Engineer: What surface does this antibody Fv cover on its target, the 50S ribosomal protein L14 from Pseudomonadota?

Target: MIRMESCLSVIDNTGAKIVKCIKVLGGSRRKFAKVGDIIVASVQEVTPDSSVKKGAVVKVAIVSTKNRIPRFGGVFVRFDTNAAVIVSAQGAMVGTRVLKPISRLVKVDKVASRAMEVI

Starting design: VH: QVQLVQSGAEVKKPGASVKVSCKVSGYTFTDYVIHWVRQAPGKGLEWMGGFNLKTGKAIYAQKFQGRVTMTEDTSTDTAYMELSSLRSEDTAVYYCATLPPNDIFYTKIDPWGQGTLVTVSS VL: QSVVTQPPSVSAAPGQKVTISCSGSSSSPKLPQVSWYQQLPGTAPKLLIYDSDERPSGIPDRFSGSKSGTSATLGITGLQTGDEADYYCGTYDFSGDRAVFGGGTKLTVL

Predicted structure:
């Protein structure tokens, strides 16, 4: 589960590396976010050549979490990290490439087509 | 290379409605958010709302909620802003402007239309 | 009320330097990235600076931007009489999910 102060790895190619959640969207009572949700975050780390600035405020979609996801036959699938991609005001992914596997629960525009692997 | 051309100036009576058009020329019309911003004579810029051309959804500034409607016509690549129940204080220049699809910070508002003067007088 | 605040006016002589501030309100946890617009009399606003410090093509390098903490600054060096205009900062209010403009700053070149 993602809450205020949770850190997520940015797995797109926008140049952001790490973001920290500063607001969970979707209502005044909402305290946590899950895979497929959009949150407001601040950029904590960037790549050396990034056009995205450290400290900048962005919207991101959560594309994986450390939480276990149940599957058929009592099997669980889980991701190694909390991961996100930066989204535009249109609600679509800004980056052109997703560098790590994502959950099939993610419904953000263009994310699945730009992912190498969906699980 | 995106250009926004707005409809001409209008004079309206109090209580009427006005519908301003904003024709977008350029590449993919549906990739943009169209912002509508007005400016009363001698005053600053006032955001009225934004329209997501991909989803067809609008977010209106609270001040205008219930009086403003933002729509589009994809067959003509034209966005519309309609303001109803006009008052004299609605006299302003109305701008459309675009937010590009790859803007991460939601602040790169460029280009702007030329503006449409709406005068509300008896 | 605006989420960001600008001084109502600034002035300086031709050839000199001026700065215009854009200050965030306490109702926002952080000032997001800003943009700056020049509005010459009778014209639409023109983008001068985006992403707080980037210039679009065609904007001279005597226009600069910066951001620190809850404040952003537009700097103009080598002032010309043609720089006399209104200047607006723009940002995004994530709490209200809306675009926000400062109140504007009138630059007079004396």
């Amino acid at each position: 589960m993602i809450r205020m102060e949770s850190c997520l790895s940015v797995i797109d190619n926008t140049g952001a590396k790490i973001v920290k959640c500063i607001k969970v969207l979707g209502g005044s009572r909402r305290k946590f976010a899950k895979v497929g949700d959009i949150i407001v975050a601040s950029v904590q780390e960037v790549t050396p050549d990034s056009s995205v600035k450290k400290g900048a405020v962005v919207k991101v979609a959560i594309v994986s979490t450390k939480n276990r996801i149940p599957r058929f036959g009592g099997v669980f699938v889980r991701f190694d990290t909390n991961a996100a991609v930066i989204v535009s005001a249109q609600g679509a992914m800004v980056g052109t490439r997703v560098l790590k596997p994502i959950s099939r629960l993610v419904k953000v525009d263009k994310v699945a087509s730009r992912a190498m692997e969906v699980i | 290379q995106v250009q926004l051309v707005q409809s001409g100036a209008e004079v309206k009576k109090p209580g009427a409605s006005v519908k301003v058009s904003c024709k977008v020329s350029g590449y993919t019309f549906t990739d943009y958010v169209i912002h509508w911003v007005r400016q009363a004579p001698g005053k600053g810029l006032e955001w009225m709302g934004g329209f997501n051309l991909k989803t067809g959804k609008a977010i209106y500034a609270q001040k205008f909620q219930g009086r403003v409607t933002m729509t589009e016509d994809t067959s003509t690549d034209t966005a519309y802003m309609e303001l109803s129940s006009l008052r004299s204080e609605d006299t302003a220049v109305y701008y459309c402007a675009t937010l590009p699809p790859n803007d991460i910070f939601y602040t790169k508002i460029d280009p702007w239309g030329q503006g449409t003067l709406v005068t509300v007088s008896s | 009320q605006s989420v960001v605040t600008q001084p109502p006016s600034v002035s300086a002589a031709p050839g000199q330097k001026v700065t215009i501030s854009c200050s965030g309100s306490s109702s926002s946890p952080k000032l997001p990235q800003v943009s700056w617009y020049q509005q010459l009399p009778g014209t639409a606003p023109k983008l001068l600076i985006y992403d707080s410090d980037e210039r679009p093509s065609g904007i001279p390098d005597r226009f600069s931007g910066s951001k620190s903490g809850t404040s952003a600054t537009l700097g103009i060096t080598g002032l010309q009489t043609g720089d006399e205009a209104d200047y607006y900062c723009g940002t995004y209010d994530f709490s209200g999910d809306r675009a926000v403009f400062g109140g504007g700053t009138k630059l007079t070149v004396l």

Analyst: It covers valine-rich strands and neighbouring loops, including target V40, V57 and V94, with K53, K59 and Q90 as polar partners. Numbering runs sequentially along each chain. All structures and binding effects here are computed, not measured.

Engineer: VL K30 rests on target V57, and VL Q33 on A56. How would binding shift with K30E/Q33N?

Analyst: It would likely weaken, with no reliable pose emerging. Shortening both side chains may cost packing, though the charge reversal could also matter.

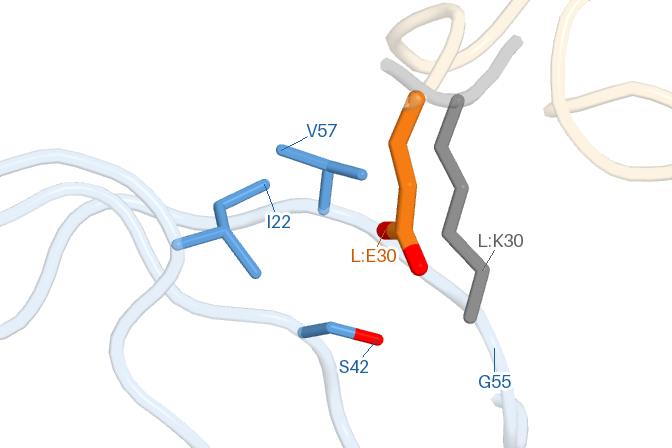
VL K30E near target S42, G55 and V57, with the old side chain gray, the new orange and the target blue. Only one of the repeated predictions is pictured each time, with dashes for its possible hydrogen bonds; the text follows the consensus of the predictions, so the two can differ.

Engineer: VH N52 grazes target A89 and Q90, while VH I104 packs against I86 and V94. Is binding preserved, improved or reduced by N52T/I104D?

Analyst: Greatly reduced in the prediction, and the pose is uncertain. Burying a carboxylate against hydrocarbon is a plausible cause.

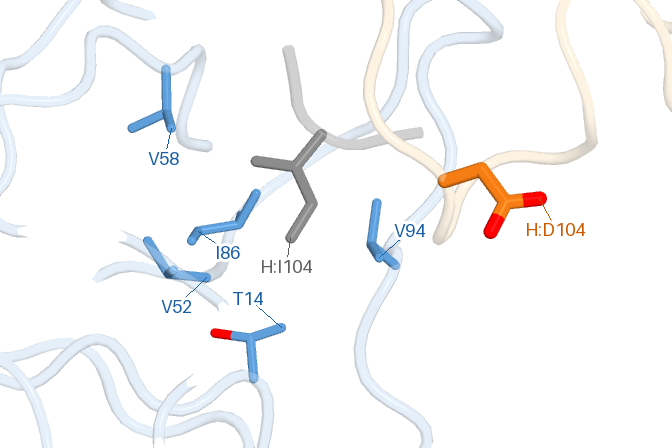
VH I104D, overlaid on the earlier pose, near target I86 and V94.

Engineer: VL S28 and P29 make no lasting contact. Does changing them along with VH I104, as VH I104P/VL S28Y/P29G, give tighter or looser binding?

Analyst: Tighter, as modelled, so this becomes the parent sequence. VH P104 keeps target V94, VL Y28 reaches I22, K23, V40 and V57, and VL G29 stays clear. Added packing or altered loop shapes may help, but the substitutions' shares are unknown.

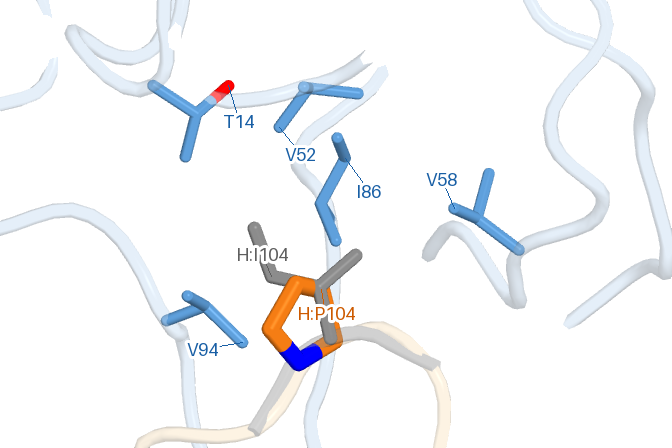
VH I104P near target V52, I86 and V94.

Engineer: VH I59 has no stable contact, and VL S95 leans on target K23. What would VH I59F/VL S95G do?

Analyst: Binding would probably not shift, so the parent stays. VH F59 finds no partner, and VL G95 only brushes target K23, L25 and V40. The serine side chain seems to add little.

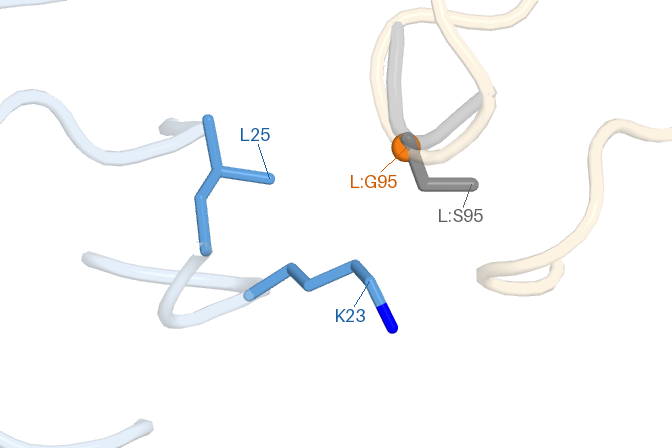
VL S95G near target K23 and L25.

Engineer: VH L99 and P100 make backbone hydrogen bonds to target Q90, and VL Y28 has its new patch. Is binding preserved after VH L99Q/P100K/VL Y28S?

Analyst: It is predicted to fall sharply, without a dependable pose. Losing the aromatic ring or reshaping the base of CDR-H3 could each be responsible.

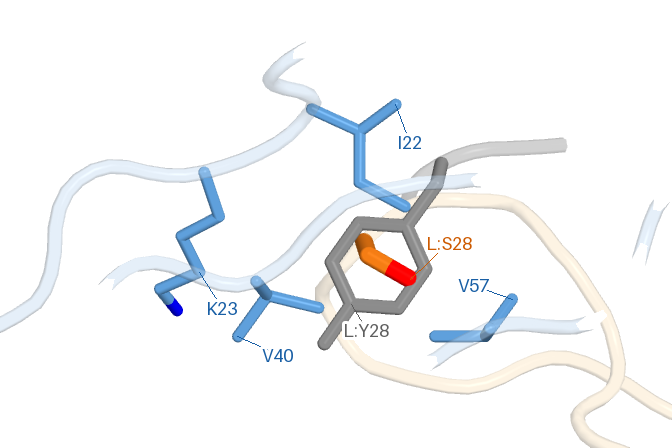
VL Y28S near target I22, K23, V40 and V57.

Engineer: VL D53 forms a salt bridge with target K53. Is D53L/S95N, also changing the VL serine on target K23, tighter or looser?

Analyst: Far looser by prediction, with no trustworthy placement. Leucine cannot pair with lysine's charge, although the asparagine may contribute too.

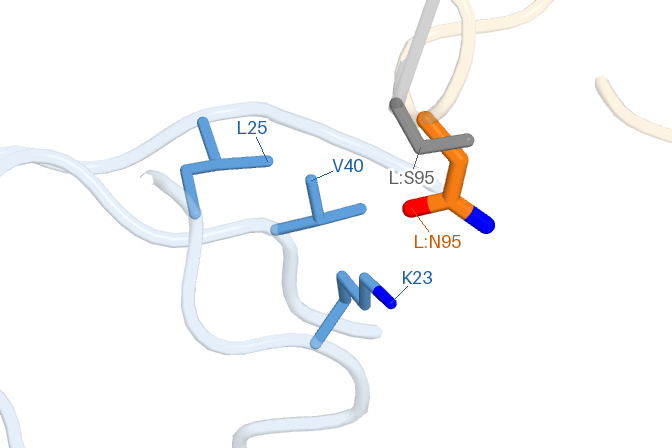
VL S95N, overlaid on the earlier pose, near target K23, L25 and V40.

Engineer: How would VH P104N/VL Y28A/D53Q shift binding? Those residues touch target V94, the I22 patch and K53, respectively.

Analyst: It would likely weaken greatly, and the pose is unresolved. Two rings and a charge disappear together, so none can be singled out.

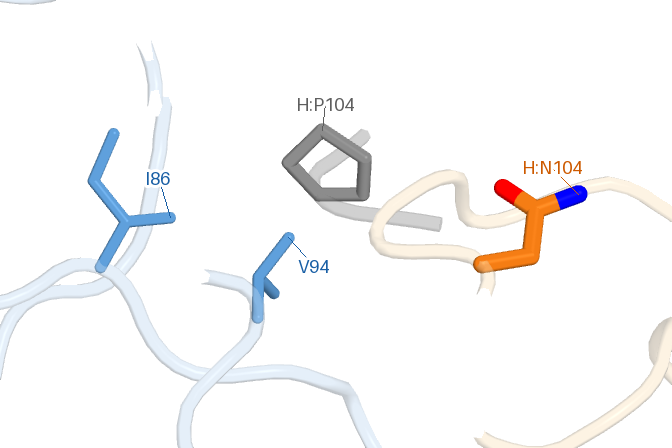
VH P104N, overlaid on the earlier pose, near target I86 and V94.

Engineer: VH F105 lies against target V52, A56 and V58, next to VH P104 on V94. What follows P104L/F105N?

Analyst: Predicted binding is much reduced, with no convincing pose. Leucine is still nonpolar, so its shape, the loop's conformation or the neighbouring asparagine may be the trouble.

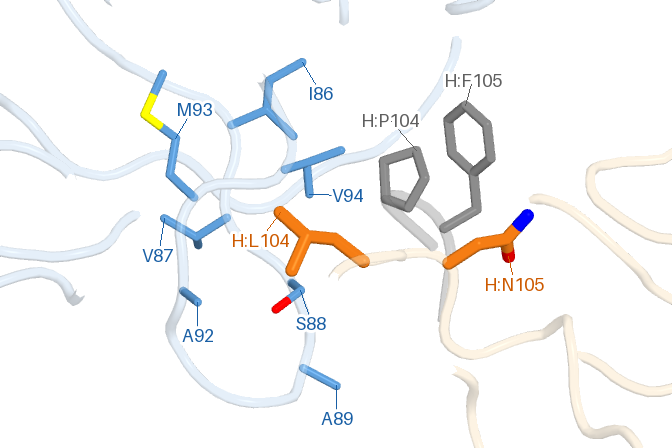
VH P104L/F105N, overlaid on the earlier pose, near target I86, A89 and V94.

Engineer: VH V33 sits against target A89 and Q90, and VL D51 skims target K53. Tighter or looser with VH V33R/VL D51E?

Analyst: Much looser, computationally, and no pose is secure. A long, charged arginine may not fit where valine does, though the glutamate is not tested alone.

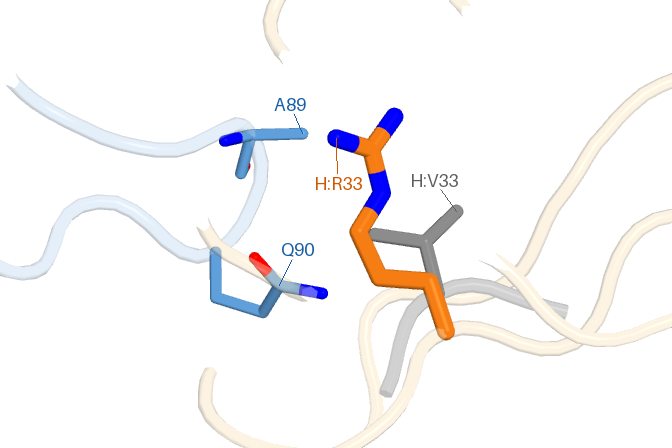
VH V33R, overlaid on the earlier pose, near target A89 and Q90.

Engineer: VH D31 has a backbone hydrogen bond to target Q90, and VL Q33 contacts A56. How would VH D31T/VL Q33F change binding?

Analyst: It would probably weaken a great deal, leaving the placement doubtful. Phenylalanine might crowd the target's alanine, or threonine might disturb CDR-H1.

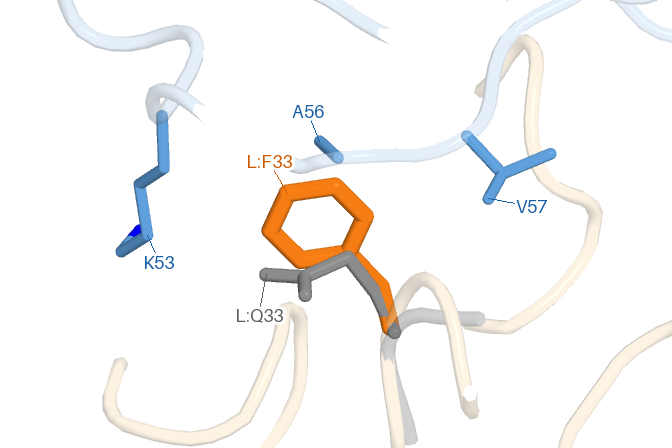
VL Q33F, overlaid on the earlier pose, near target K53, A56 and V57.

Engineer: VL F94 spans target V40, V57, V58 and K59. Is binding preserved with VL F94L/VH D31Y, again replacing that partner of target Q90?

Analyst: Reduced, in the model. VL L94 retains all those neighbours and adds a backbone hydrogen bond to target K59, but VH Y31 loses its hold. VH V33 leaves target A89, VH K54 loses its salt bridge to D109, and VH L99 its bond to Q90. Despite some new contacts elsewhere, this suggests a loosened VH side.

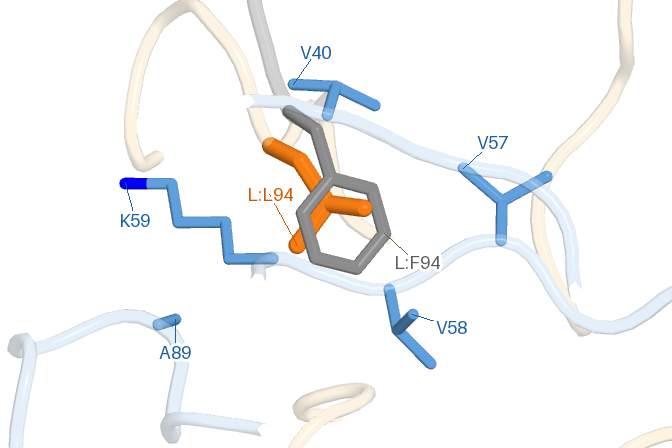
VL F94L near target V40, V57, V58 and K59.

Engineer: VH F105 still covers target V52, A56 and V58, while VL R98 has no regular partner. Is VH F105S/VL R98A tighter or looser?

Analyst: Tighter in the prediction, making it the parent sequence. Neither new residue holds a contact, so contacts do not explain the gain. Removing a positive charge near a lysine-rich surface might help.

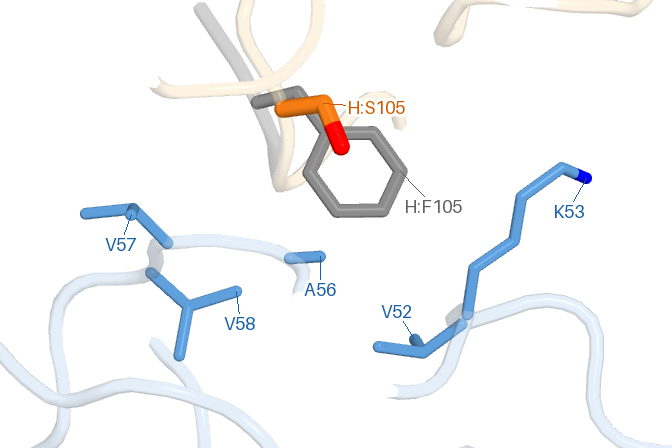
VH F105S near target V52, A56 and V58.

Engineer: VL P32 rests on target V57, and VL S95 on K23. How would binding respond to P32D/S95T?

Analyst: It would likely weaken. Both replacements only graze those partners, while VL Y28, K30 and Q33 lose target V57, S42 and A56, respectively. The proline may help hold CDR-L1 in position.

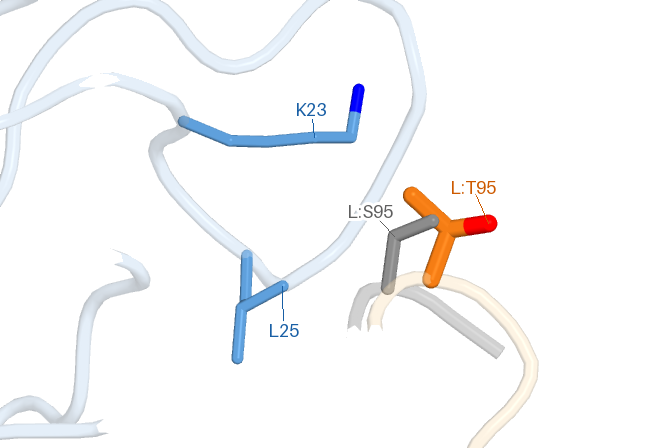
VL S95T near target K23 and L25.

Engineer: VH K54 bridges to target D109 but lies near K110, and VL Y28 now touches target I22 and V57. Is VH K54E/VL Y28N an improvement?

Analyst: Modelled binding is greatly reduced. VH E54 finds no partner, and VL N28 hardly reaches target I22. Losing the salt bridge, the ring or both probably outweighs any relief of repulsion.

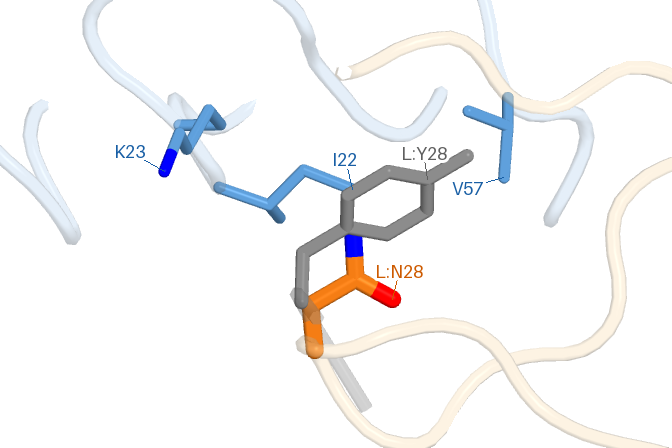
VL Y28N near target I22, K23 and V57.

Engineer: VH Y32 brushes target Q90, and VH P104 remains on V94. Tighter or looser with Y32H/P104A?

Analyst: Neither; it is expected to bind about as well, and the parent stays. VH H32 makes no firm contact, A104 keeps target V94, and VH Y106 shifts its hydrogen bonding from target S88 and A89 to K59. A small nonpolar residue seems sufficient at VH 104.

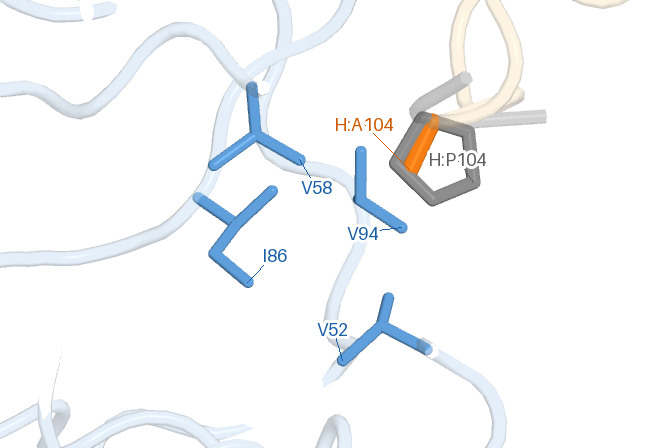
VH P104A near target V52, I86 and V94.

Engineer: In the parent, VH Y106 packs against target S88 and A89 and bonds to their backbone, and VL Y28 meets I22 and V57. What would VH Y106Q/VL Y28F do?

Analyst: Binding would probably strengthen, and this candidate becomes the parent sequence. VH Q106 keeps target A89 and hydrogen bonds to Q90, while VL F28 has no persistent contact. VL K30 gains target G55, and VL Y92 gains A89. The slimmer glutamine may let the loops settle closer, but it is not tested alone.

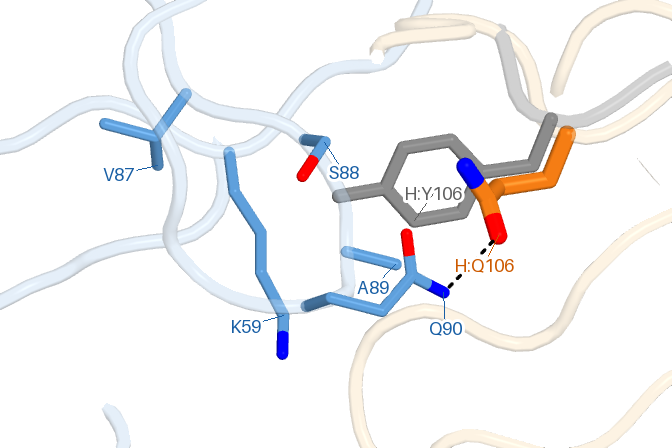
VH Y106Q near target S88, A89 and Q90.

Engineer: VL K30 now touches target S42, G55 and V57, and VL F94 still spans V40, V57, V58 and K59. Is binding preserved with K30D/F94R?

Analyst: The prediction is a steep reduction, with no credible pose. Arginine would bring positive charge to valines beside target K59, and aspartate lacks lysine's reach.

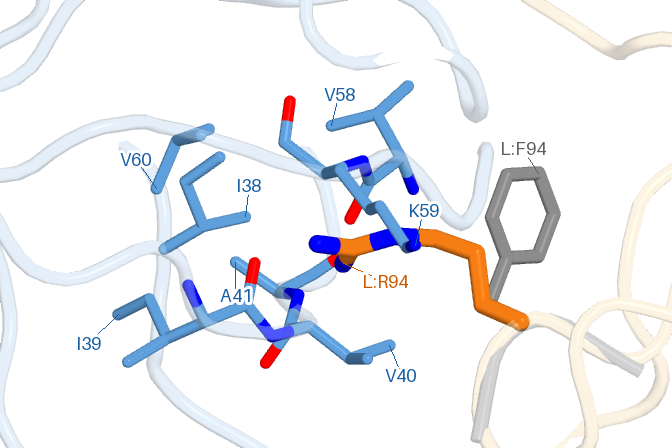
VL F94R, overlaid on the earlier pose, near target V40, V58 and K59.

Engineer: Which design comes out best?

Analyst: The one carrying VH I104P/F105S/Y106Q and VL S28F/P29G/R98A. It is predicted to bind far better than the start, with a confidently modelled interface.

Final design: VH: QVQLVQSGAEVKKPGASVKVSCKVSGYTFTDYVIHWVRQAPGKGLEWMGGFNLKTGKAIYAQKFQGRVTMTEDTSTDTAYMELSSLRSEDTAVYYCATLPPNDPSQTKIDPWGQGTLVTVSS VL: QSVVTQPPSVSAAPGQKVTISCSGSSSFGKLPQVSWYQQLPGTAPKLLIYDSDERPSGIPDRFSGSKSGTSATLGITGLQTGDEADYYCGTYDFSGDAAVFGGGTKLTVL

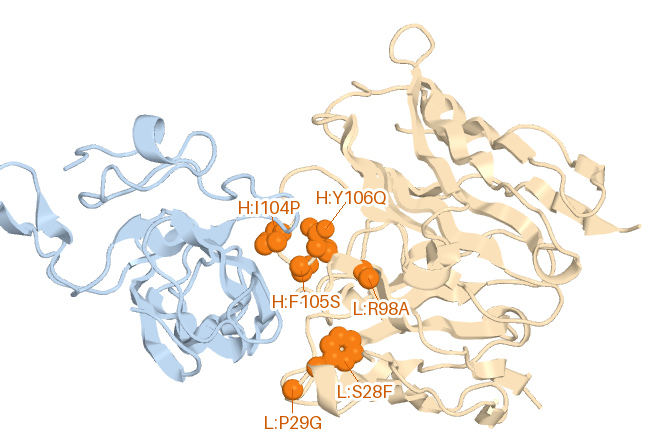
The final complex, target pale blue and binder pale orange, with side chains that differ from the start as orange spheres.

Engineer: What does this target want from a binder?

Analyst: The predictions favor nonpolar cover for its valines: VL F94 over V40, V57 and V58, VL P32 and the long chain of VL K30 on V57, and proline or alanine at VH 104 on V94. They favor acids facing its lysines, with VL D51, D53 and E54 around K53 and VL D97 at K59. Around target A89 and Q90, they favor compact VH V33, hydrogen-bonding VH Q106 and packing from VL Y92. An aromatic at VL 28 accompanies every gain, despite lacking a final contact, whereas VH 105 needs no ring.

They disfavor charges on the valine patches, acids at VL 30, bulky replacements at position 33 of either chain, and removing VL D53. Since the substitutions always come in groups, these preferences remain inferences.